# Side-chain recognition between a minibinder and a PqqD family protein

The target was a PqqD family protein from Thermaceae.

Target sequence: MYRAAKGLIETDLGEEMVLLNPLNSQMYSLNRTGRIVWQNLADPRRAEQELTRSYGLAPGQAEADIQRVLEQLLSRNLIEDV

Starting minibinder sequence: MADDEAELSPSERENVRYVKRQAKRAIREFAEELRKHRSPDPDSLDDPIFEYDPPESEMVLAEIEDALGGPVASTEELARVLRRPD

Predicted structure:
Amino acid sequence: MYRAAKGLIETDLGEEMVLLNPLNSQMYSLNRTGRIVWQNLADPRRAEQELTRSYGLAPGQAEADIQRVLEQLLSRNLIEDV
Amino acid sequence: MADDEAELSPSERENVRYVKRQAKRAIREFAEELRKHRSPDPDSLDDPIFEYDPPESEMVLAEIEDALGGPVASTEELARVLRRPD
Repeated sequence: MYRAAKGLIETDLGEEMVLLNPLNSQMYSLNRTGRIVWQNLADPRRAEQELTRSYGLAPGQAEADIQRVLEQLLSRNLIEDV
Repeated sequence: MADDEAELSPSERENVRYVKRQAKRAIREFAEELRKHRSPDPDSLDDPIFEYDPPESEMVLAEIEDALGGPVASTEELARVLRRPD
């Protein structure tokens, strides 16, 4: 289970989301697919379901990509493993 | 000196909310302007995360300080204010 790191400034622009860590001045944008993963950090299974529905994917097709995105968010200190 | 354990007064909580609101406005304005020069694929699952360059993030922090009506003593002080819960 994951959650957003504390202290991030999250700004939702509709088609993308911007994350700013004011402690280290790191700033990132998530596109629409990254935003879906971000909004479902507590239950990544829901991210898989939403991506599958939104993009017409085969069942389970997005699973590896979601895990890769989560690992990238972890390595950048944007999320925490709870 | 930072006080990491103090409860916030009502006016301190309002100031934190104000600072966060101004930060979000500055971020939105800058990101929308920069997007005019980017051509991101909104649907890419292969490359869903874009990292801003350090000068770009520094410009955003400068815009936040300007929106607050003056410089904060340091980026660490600003970060400390912005990390406080709402």

Nothing here rests on a binding measurement, as all structures and outcomes were computed.

## The binder loop beside the target helices

Trial 1, p.Leu45Arg + p.Pro48Phe, was predicted to be beneficial. Binder Leu45 had rested against target Asp65, whereas arginine formed a salt bridge with it, hydrogen-bonded to target Thr33 and lay against target Tyr55. Binder Phe48 kept proline's backbone bond to target Asn31 and its contact with Val69, while also reaching target Thr33, Asp65 and Arg68. Charge pairing and fuller packing probably helped, though their shares could not be separated. This design became the template, the running best on which further swaps were made.

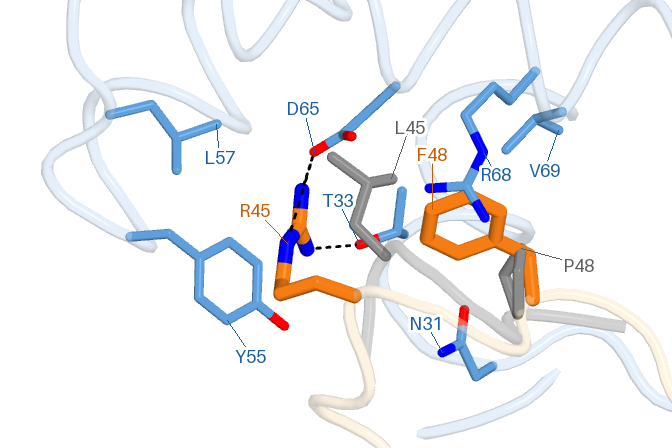
Swaps p.Leu45Arg + p.Pro48Phe, with old side chains in gray and new ones in orange, beside target Thr33, Asp65 and Val69 in blue. Throughout, dashed lines are the polar contacts of just the one model drawn; a bond that most other predictions lack is treated as absent in the text.

## Binder contacts along the target strands

Trial 2, p.Ile27Arg + p.Ser57Leu, was predicted to be strongly deleterious. Ile27, in the binder's first helix, had sat among target Ile9, Thr11, Val18 and Leu20, and binder Ser57 had bonded to the backbone of target Ser25. The variant could not be placed reliably on the target. Forcing a charge into that largely nonpolar patch was a plausible cause.

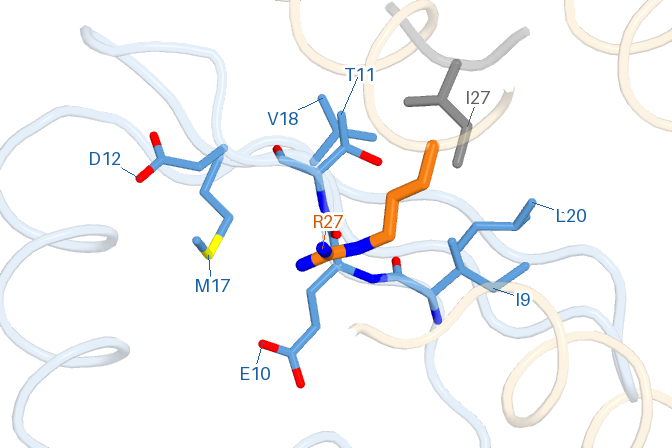
Swap p.Ile27Arg, laid onto the template's pose, near target Ile9, Thr11, Val18 and Leu20.

For trial 3, p.Leu61Ile + p.Leu78Val, the predicted effect was negative. Binder residue 61 still touched target Leu20, Pro22 and Ser25, while residue 78 exchanged a marginal contact with target Ile9 for one with Pro22. These contacts did not explain the loss, although both swaps put β-branched residues into helices, which generally prefer leucine.

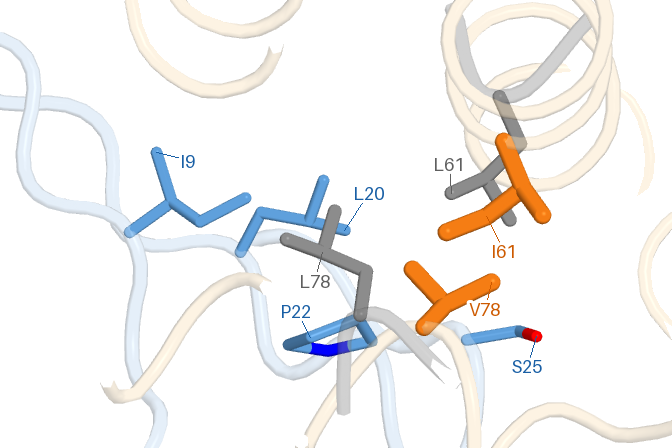
Swaps p.Leu61Ile + p.Leu78Val with target Ile9, Leu20, Pro22 and Ser25.

Trial 4, p.Glu12Gln + p.Phe48Pro + p.Phe50Tyr + p.Pro71Ala, was predicted to be harmful. Restoring binder Pro48 gave up the ring's contacts with target Thr33, Asp65 and Arg68. Binder Tyr50 kept the backbone bond to target Ser29, and binder positions 12 and 71 had no lasting partner before or after. The missing ring was therefore the likeliest explanation.

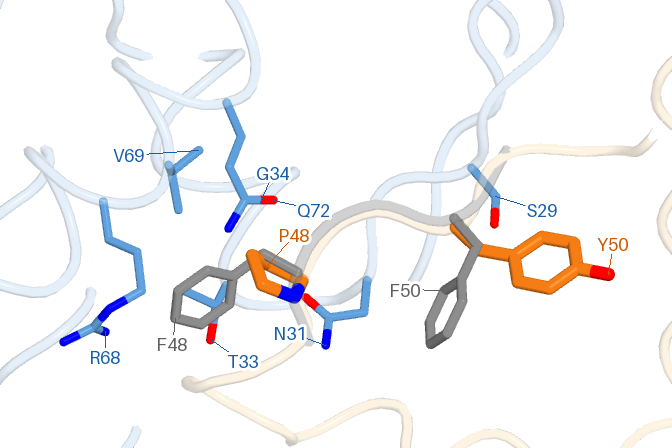
Swaps p.Phe48Pro + p.Phe50Tyr with target Ser29, Thr33, Arg68 and Val69.

In trial 5, p.Ile27Leu + p.Pro42Val + p.Glu51Val + p.Tyr52Ala had a strongly negative predicted effect. No dependable model of the complex emerged. In the template, binder Tyr52 had bonded to the backbone of target Met27 and covered target Met27, Tyr28 and Ser29, a surface too broad for alanine. The other swaps could also have mattered: binder Ile27 had occupied the nonpolar patch, Pro42 had paired with the backbone of target Arg32, and binder Glu51 had leaned on target Tyr28.

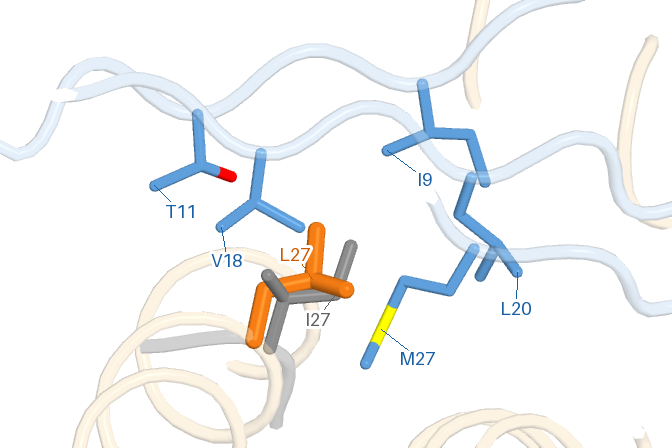
Swap p.Ile27Leu among target Ile9, Val18, Leu20 and Met27.

Trial 6, p.Ile49Lys + p.Tyr52Ile, was predicted to be very harmful. Ile49, on the binder's strand, had nestled against target Tyr28, Leu30, Gln72 and Leu73. The variant's position was too uncertain for contacts to be read. Lysine probably suited this mostly hydrophobic site poorly, but the binder also lost its ring at position 52.

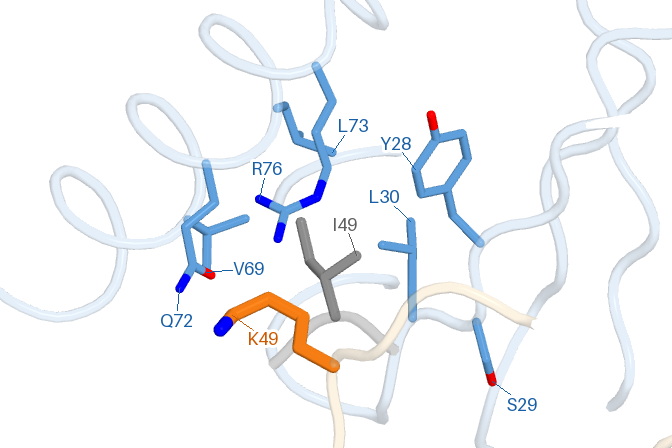
Swap p.Ile49Lys beside target Tyr28, Leu30, Gln72 and Leu73.

The predicted effect of trial 7, p.Arg28Phe + p.Arg35His + p.Phe50Lys + p.Val60Met, was strongly negative. Binder Phe28 lay against target Thr11 and Leu13 but lacked arginine's hydrogen bond to the backbone of target Asp12. Binder His35 offered target Glu16 a hydrogen bond in place of a salt bridge. Binder Lys50 and Met60 retained the contacts with target Ser29 and Met27, respectively. Weaker polar anchoring of the first helix may have contributed.

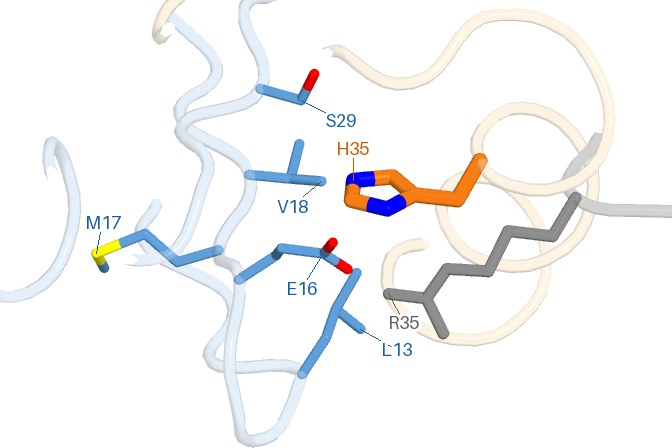
Swap p.Arg35His near target Leu13, Glu16 and Val18.

Trial 8, p.Ile27Leu + p.Arg45Val + p.Ile49Phe, was predicted to be neutral, and the template stayed unchanged. Binder Leu27 covered the same patch as isoleucine and extended to target Glu10 and Met27. Binder Phe49 stayed on target Tyr28, Leu30 and Leu73, trading Gln72 for Arg76 and Leu78, while binder Val45 lost the salt bridge to target Asp65. Broader packing may have offset that loss. The result also suggested that p.Ile27Leu alone had not caused the outcome of trial 5.

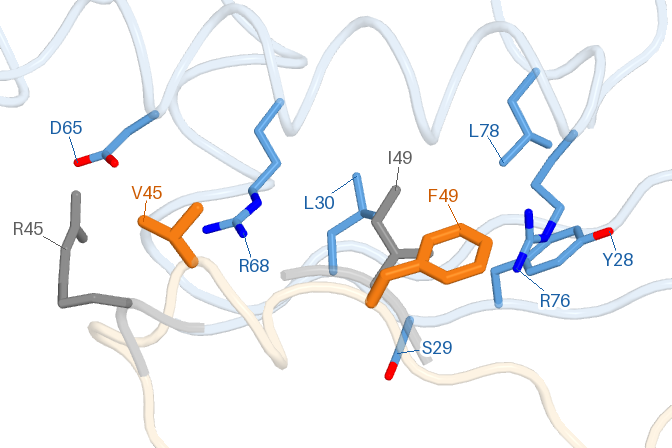
Swaps p.Arg45Val + p.Ile49Phe with target Tyr28, Leu30, Asp65 and Arg76.

## The rim of the interface

Trial 9, p.Lys24Arg + p.Phe50Tyr + p.Ser57Val + p.Ala79Arg, was predicted to be helpful, and all four swaps entered the template. Where binder Lys24 had only grazed the target, arginine bonded to the backbone of target Glu10. Binder Val57 replaced a hydrogen bond to target Ser25 with packing. Binder Arg79 supplied a hydrogen bond to that same serine, whereas alanine had rested on target Pro22 and Leu23. Binder Tyr50 preserved the strand pairing. The arginines' reach may have helped, but no swap was tested alone.

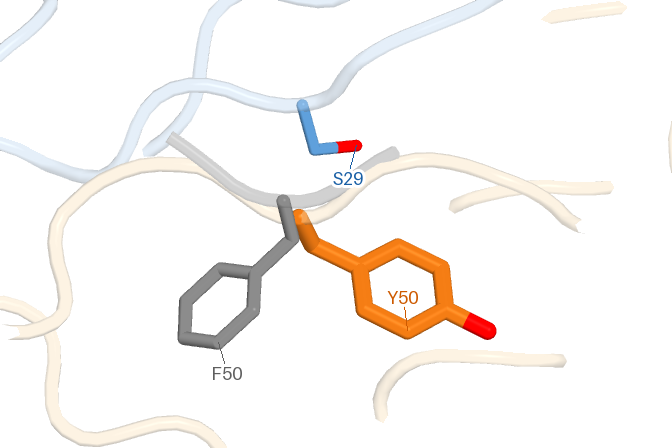
Swap p.Phe50Tyr next to target Ser29.

Trial 10, p.Lys20Val + p.Ala31Thr, was predicted to be highly deleterious. Binder Val20 lost lysine's contact with target Ile9, while binder Thr31 pressed on target Leu13, which alanine had scarcely reached. The hydrogen bonds from binder Arg28 to target Asp12 and from binder Arg79 to target Ser25 also disappeared, suggesting that the binder sat differently.

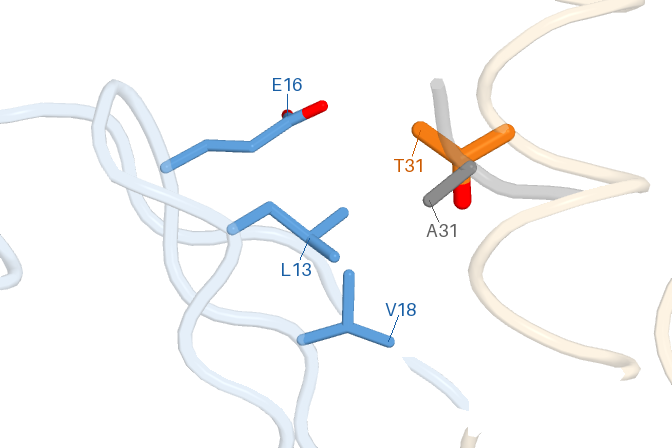
Swap p.Ala31Thr facing target Leu13, Glu16 and Val18.

For trial 11, p.Pro40Leu + p.Glu63Arg + p.Arg83Ala, the predicted effect was positive, and the variant became the template. Binder Leu40 settled against target Ser29 and Asn31, where proline had made no persistent contact, and nearby binder Arg38 gained a hydrogen bond to that serine. Binder Ala83 kept contact with target Leu23 but not Pro22, and binder residue 63 remained without a stable partner. The added loop packing was the most visible candidate for the gain.

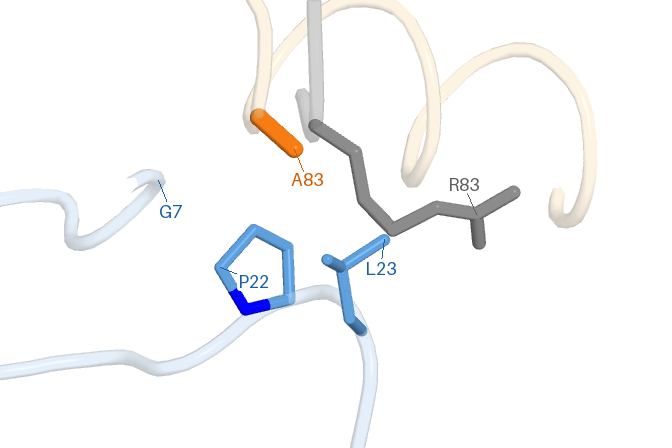
Swap p.Arg83Ala near target Gly7, Pro22 and Leu23.

Trial 12, p.Asp47Arg + p.Glu51Gln + p.Leu61Tyr, was predicted to be harmless, but brought no gain and was not retained. Binder Gln51 stayed against target Tyr28 without glutamate's salt bridge to target Arg76. Binder positions 47 and 61, previously marginal, gained hydrogen bonds to target Asn31 and Ser25, respectively. Either these changes balanced or each mattered little.

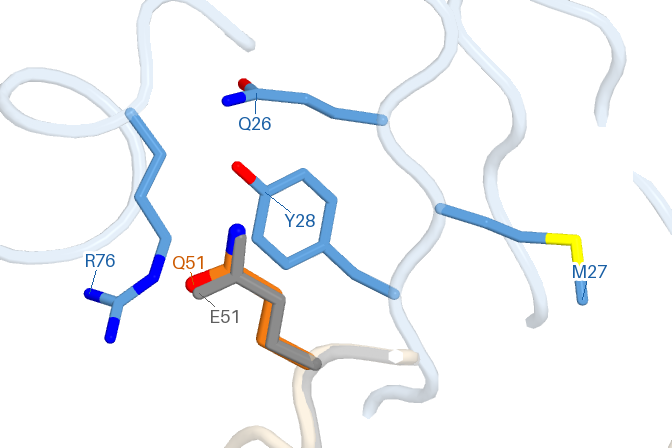
Swap p.Glu51Gln with target Tyr28 and Arg76.

Trial 13, p.Ala31Leu + p.Leu40Pro + p.Arg79Ala + p.Leu82Arg, was predicted to be severely harmful. Binder Leu82 had lain against target Ile9 and Pro22. Arginine instead bonded to target Ala4 and Glu80, but came close to the like charges of target Arg3 and Lys6. The reversions loosened the packing at binder position 40 and removed the hydrogen bonds at 79, while binder residue 31 remained marginal. Lost packing and charge repulsion probably outweighed the new bonds.

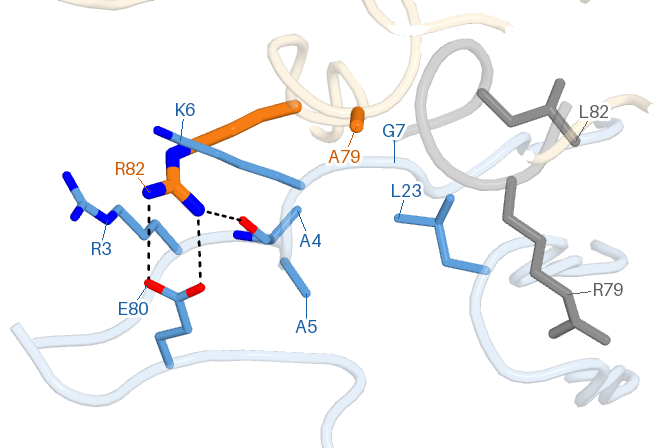
Swaps p.Arg79Ala + p.Leu82Arg, with the old binder laid onto the new pose, near target Arg3, Lys6, Leu23 and Glu80.

In trial 14, p.Leu40Met + p.Leu61Arg had a negative predicted effect. Binder Met40 kept leucine's contacts with target Ser29 and Asn31 and added Glu16, while binder residue 61 only brushed target Ser25 in either form. The contacts offered no clear reason for the decline.

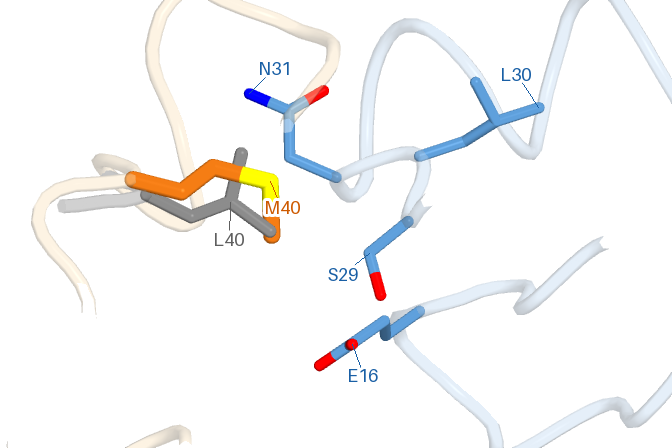
Swap p.Leu40Met beside target Glu16, Ser29 and Asn31.

Trial 15, p.Arg28Gln + p.Tyr50Phe + p.Ala83Gly, was predicted to be deleterious. Binder Gln28 still met target Leu13 but no longer Thr11, and binder Gly83 largely gave up alanine's contact with target Leu23. The backbone pairing at binder position 50 survived. Shorter side chains on the two helices may have left the rim less well filled.

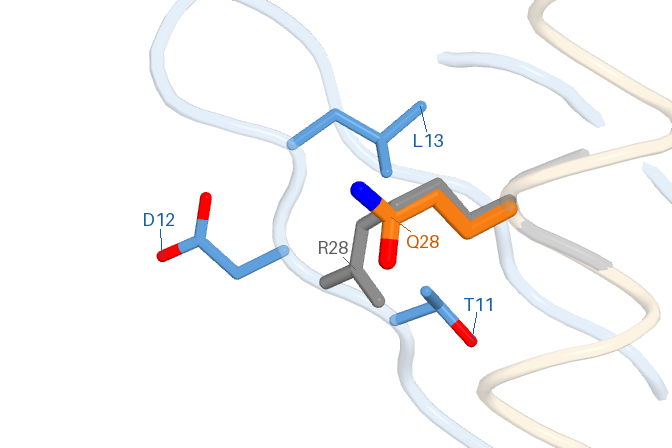
Swap p.Arg28Gln near target Thr11, Asp12 and Leu13.

## Binder loops around target Ser29 and Glu16

The predicted effect of trial 16, p.Lys20Ser + p.Asp41Tyr + p.Tyr52Ser + p.Leu61Gln, was sharply negative. No trustworthy binding arrangement was found. Binder Tyr52 had spanned target Met27 to Ser29 and hydrogen-bonded to the latter, so losing its ring was a reasonable suspect. However, binder Lys20 had also touched target Ile9, binder Asp41 had made a backbone bond to target Asn31, and binder Leu61 had skimmed target Ser25.

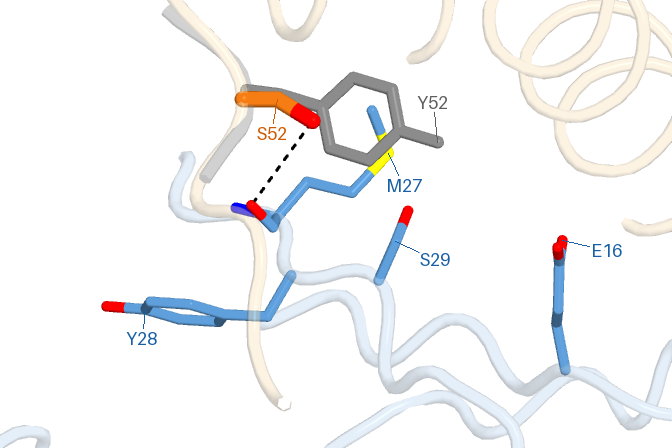
Swap p.Tyr52Ser with target Met27, Tyr28 and Ser29.

Trial 17, p.Arg35Trp + p.Arg38Gln, was predicted to be harmful. Both binder arginines had formed salt bridges with target Glu16. Tryptophan merely leaned on that glutamate, while glutamine lost hold of it and of target Ser29. As in trial 7, this acidic site appeared to prefer a positive partner.

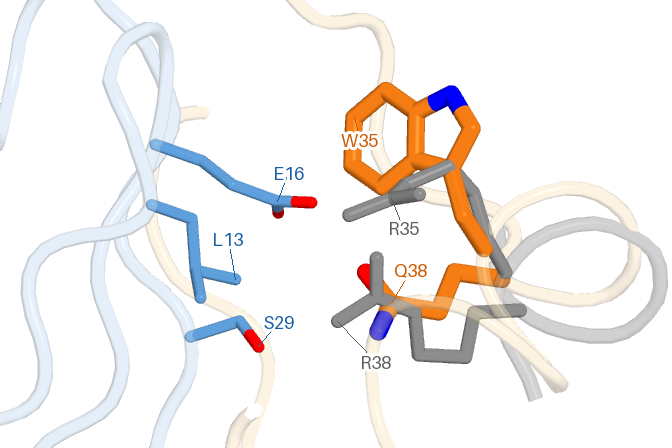
Swaps p.Arg35Trp + p.Arg38Gln around target Leu13, Glu16 and Ser29.

Trial 18, p.Asp43Asn + p.Asp46Asn + p.Tyr52His + p.Arg79His, was predicted to be strongly deleterious. Binder Asn43 lost the salt bridge to target Arg32, and binder Asn46 reduced the one with target Arg68 to a hydrogen bond. Binder His52 reproduced tyrosine's contacts, while His79 held target Pro22 but released Ser25. Since asparagine nearly matches aspartate in shape, lost charge was a likely factor, though the histidines could have contributed.

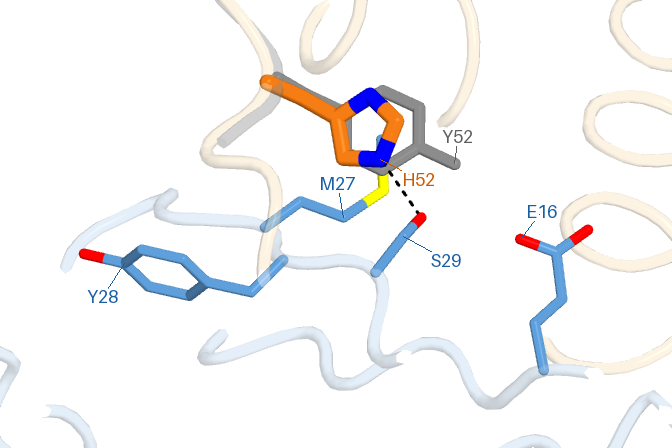
Swap p.Tyr52His against target Met27, Tyr28 and Ser29.

## The interface as a whole

The best design was the template from trial 11, which combined the swaps of trials 1, 9 and 11. It was predicted to be far better than the starting binder, and its interface was modelled with confidence.

Final sequence: MADDEAELSPSERENVRYVKRQARRAIREFAEELRKHRSLDPDSRDDFIYEYDPPEVEMVLARIEDALGGPVASTEELRRVLARPD

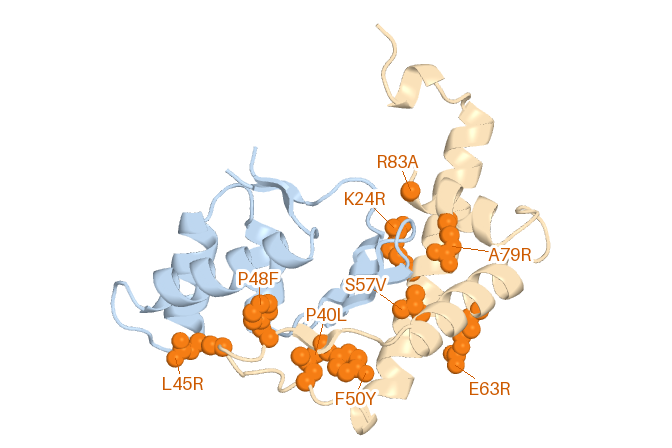
The final complex, with the target in pale blue, the binder in pale orange and side chains that differ from the start as orange spheres.

The predictions favored a binder whose residues 48, 50 and 52 paired backbone to backbone with target Asn31, Ser29 and Met27. Along this binder segment they preferred phenylalanine at 48, a hydrophobic residue at 49 and tyrosine at 52. Every variant lacking that tyrosine fared far worse, although it was never swapped alone. Nonpolar side chains suited binder positions 27 and 82, which together covered target Ile9, Val18, Leu20 and Pro22, and leucine suited binder position 40.

Around this core, the predictions favored complementary charges: binder Arg35 and Arg38 for target Glu16, binder Arg45 for target Asp65, and binder Asp43 and Asp46 for target Arg32 and Arg68. Long basic side chains at binder positions 20, 24, 28 and 79 completed the rim, with a small alanine retained at 31. With the caution that all swaps came in groups, the changes to avoid in the binder were positive charges at 27, 49 or 82, loss of the side chains at 48 or 52, and neutralization of the partners of target Glu16, Arg32 and Arg68.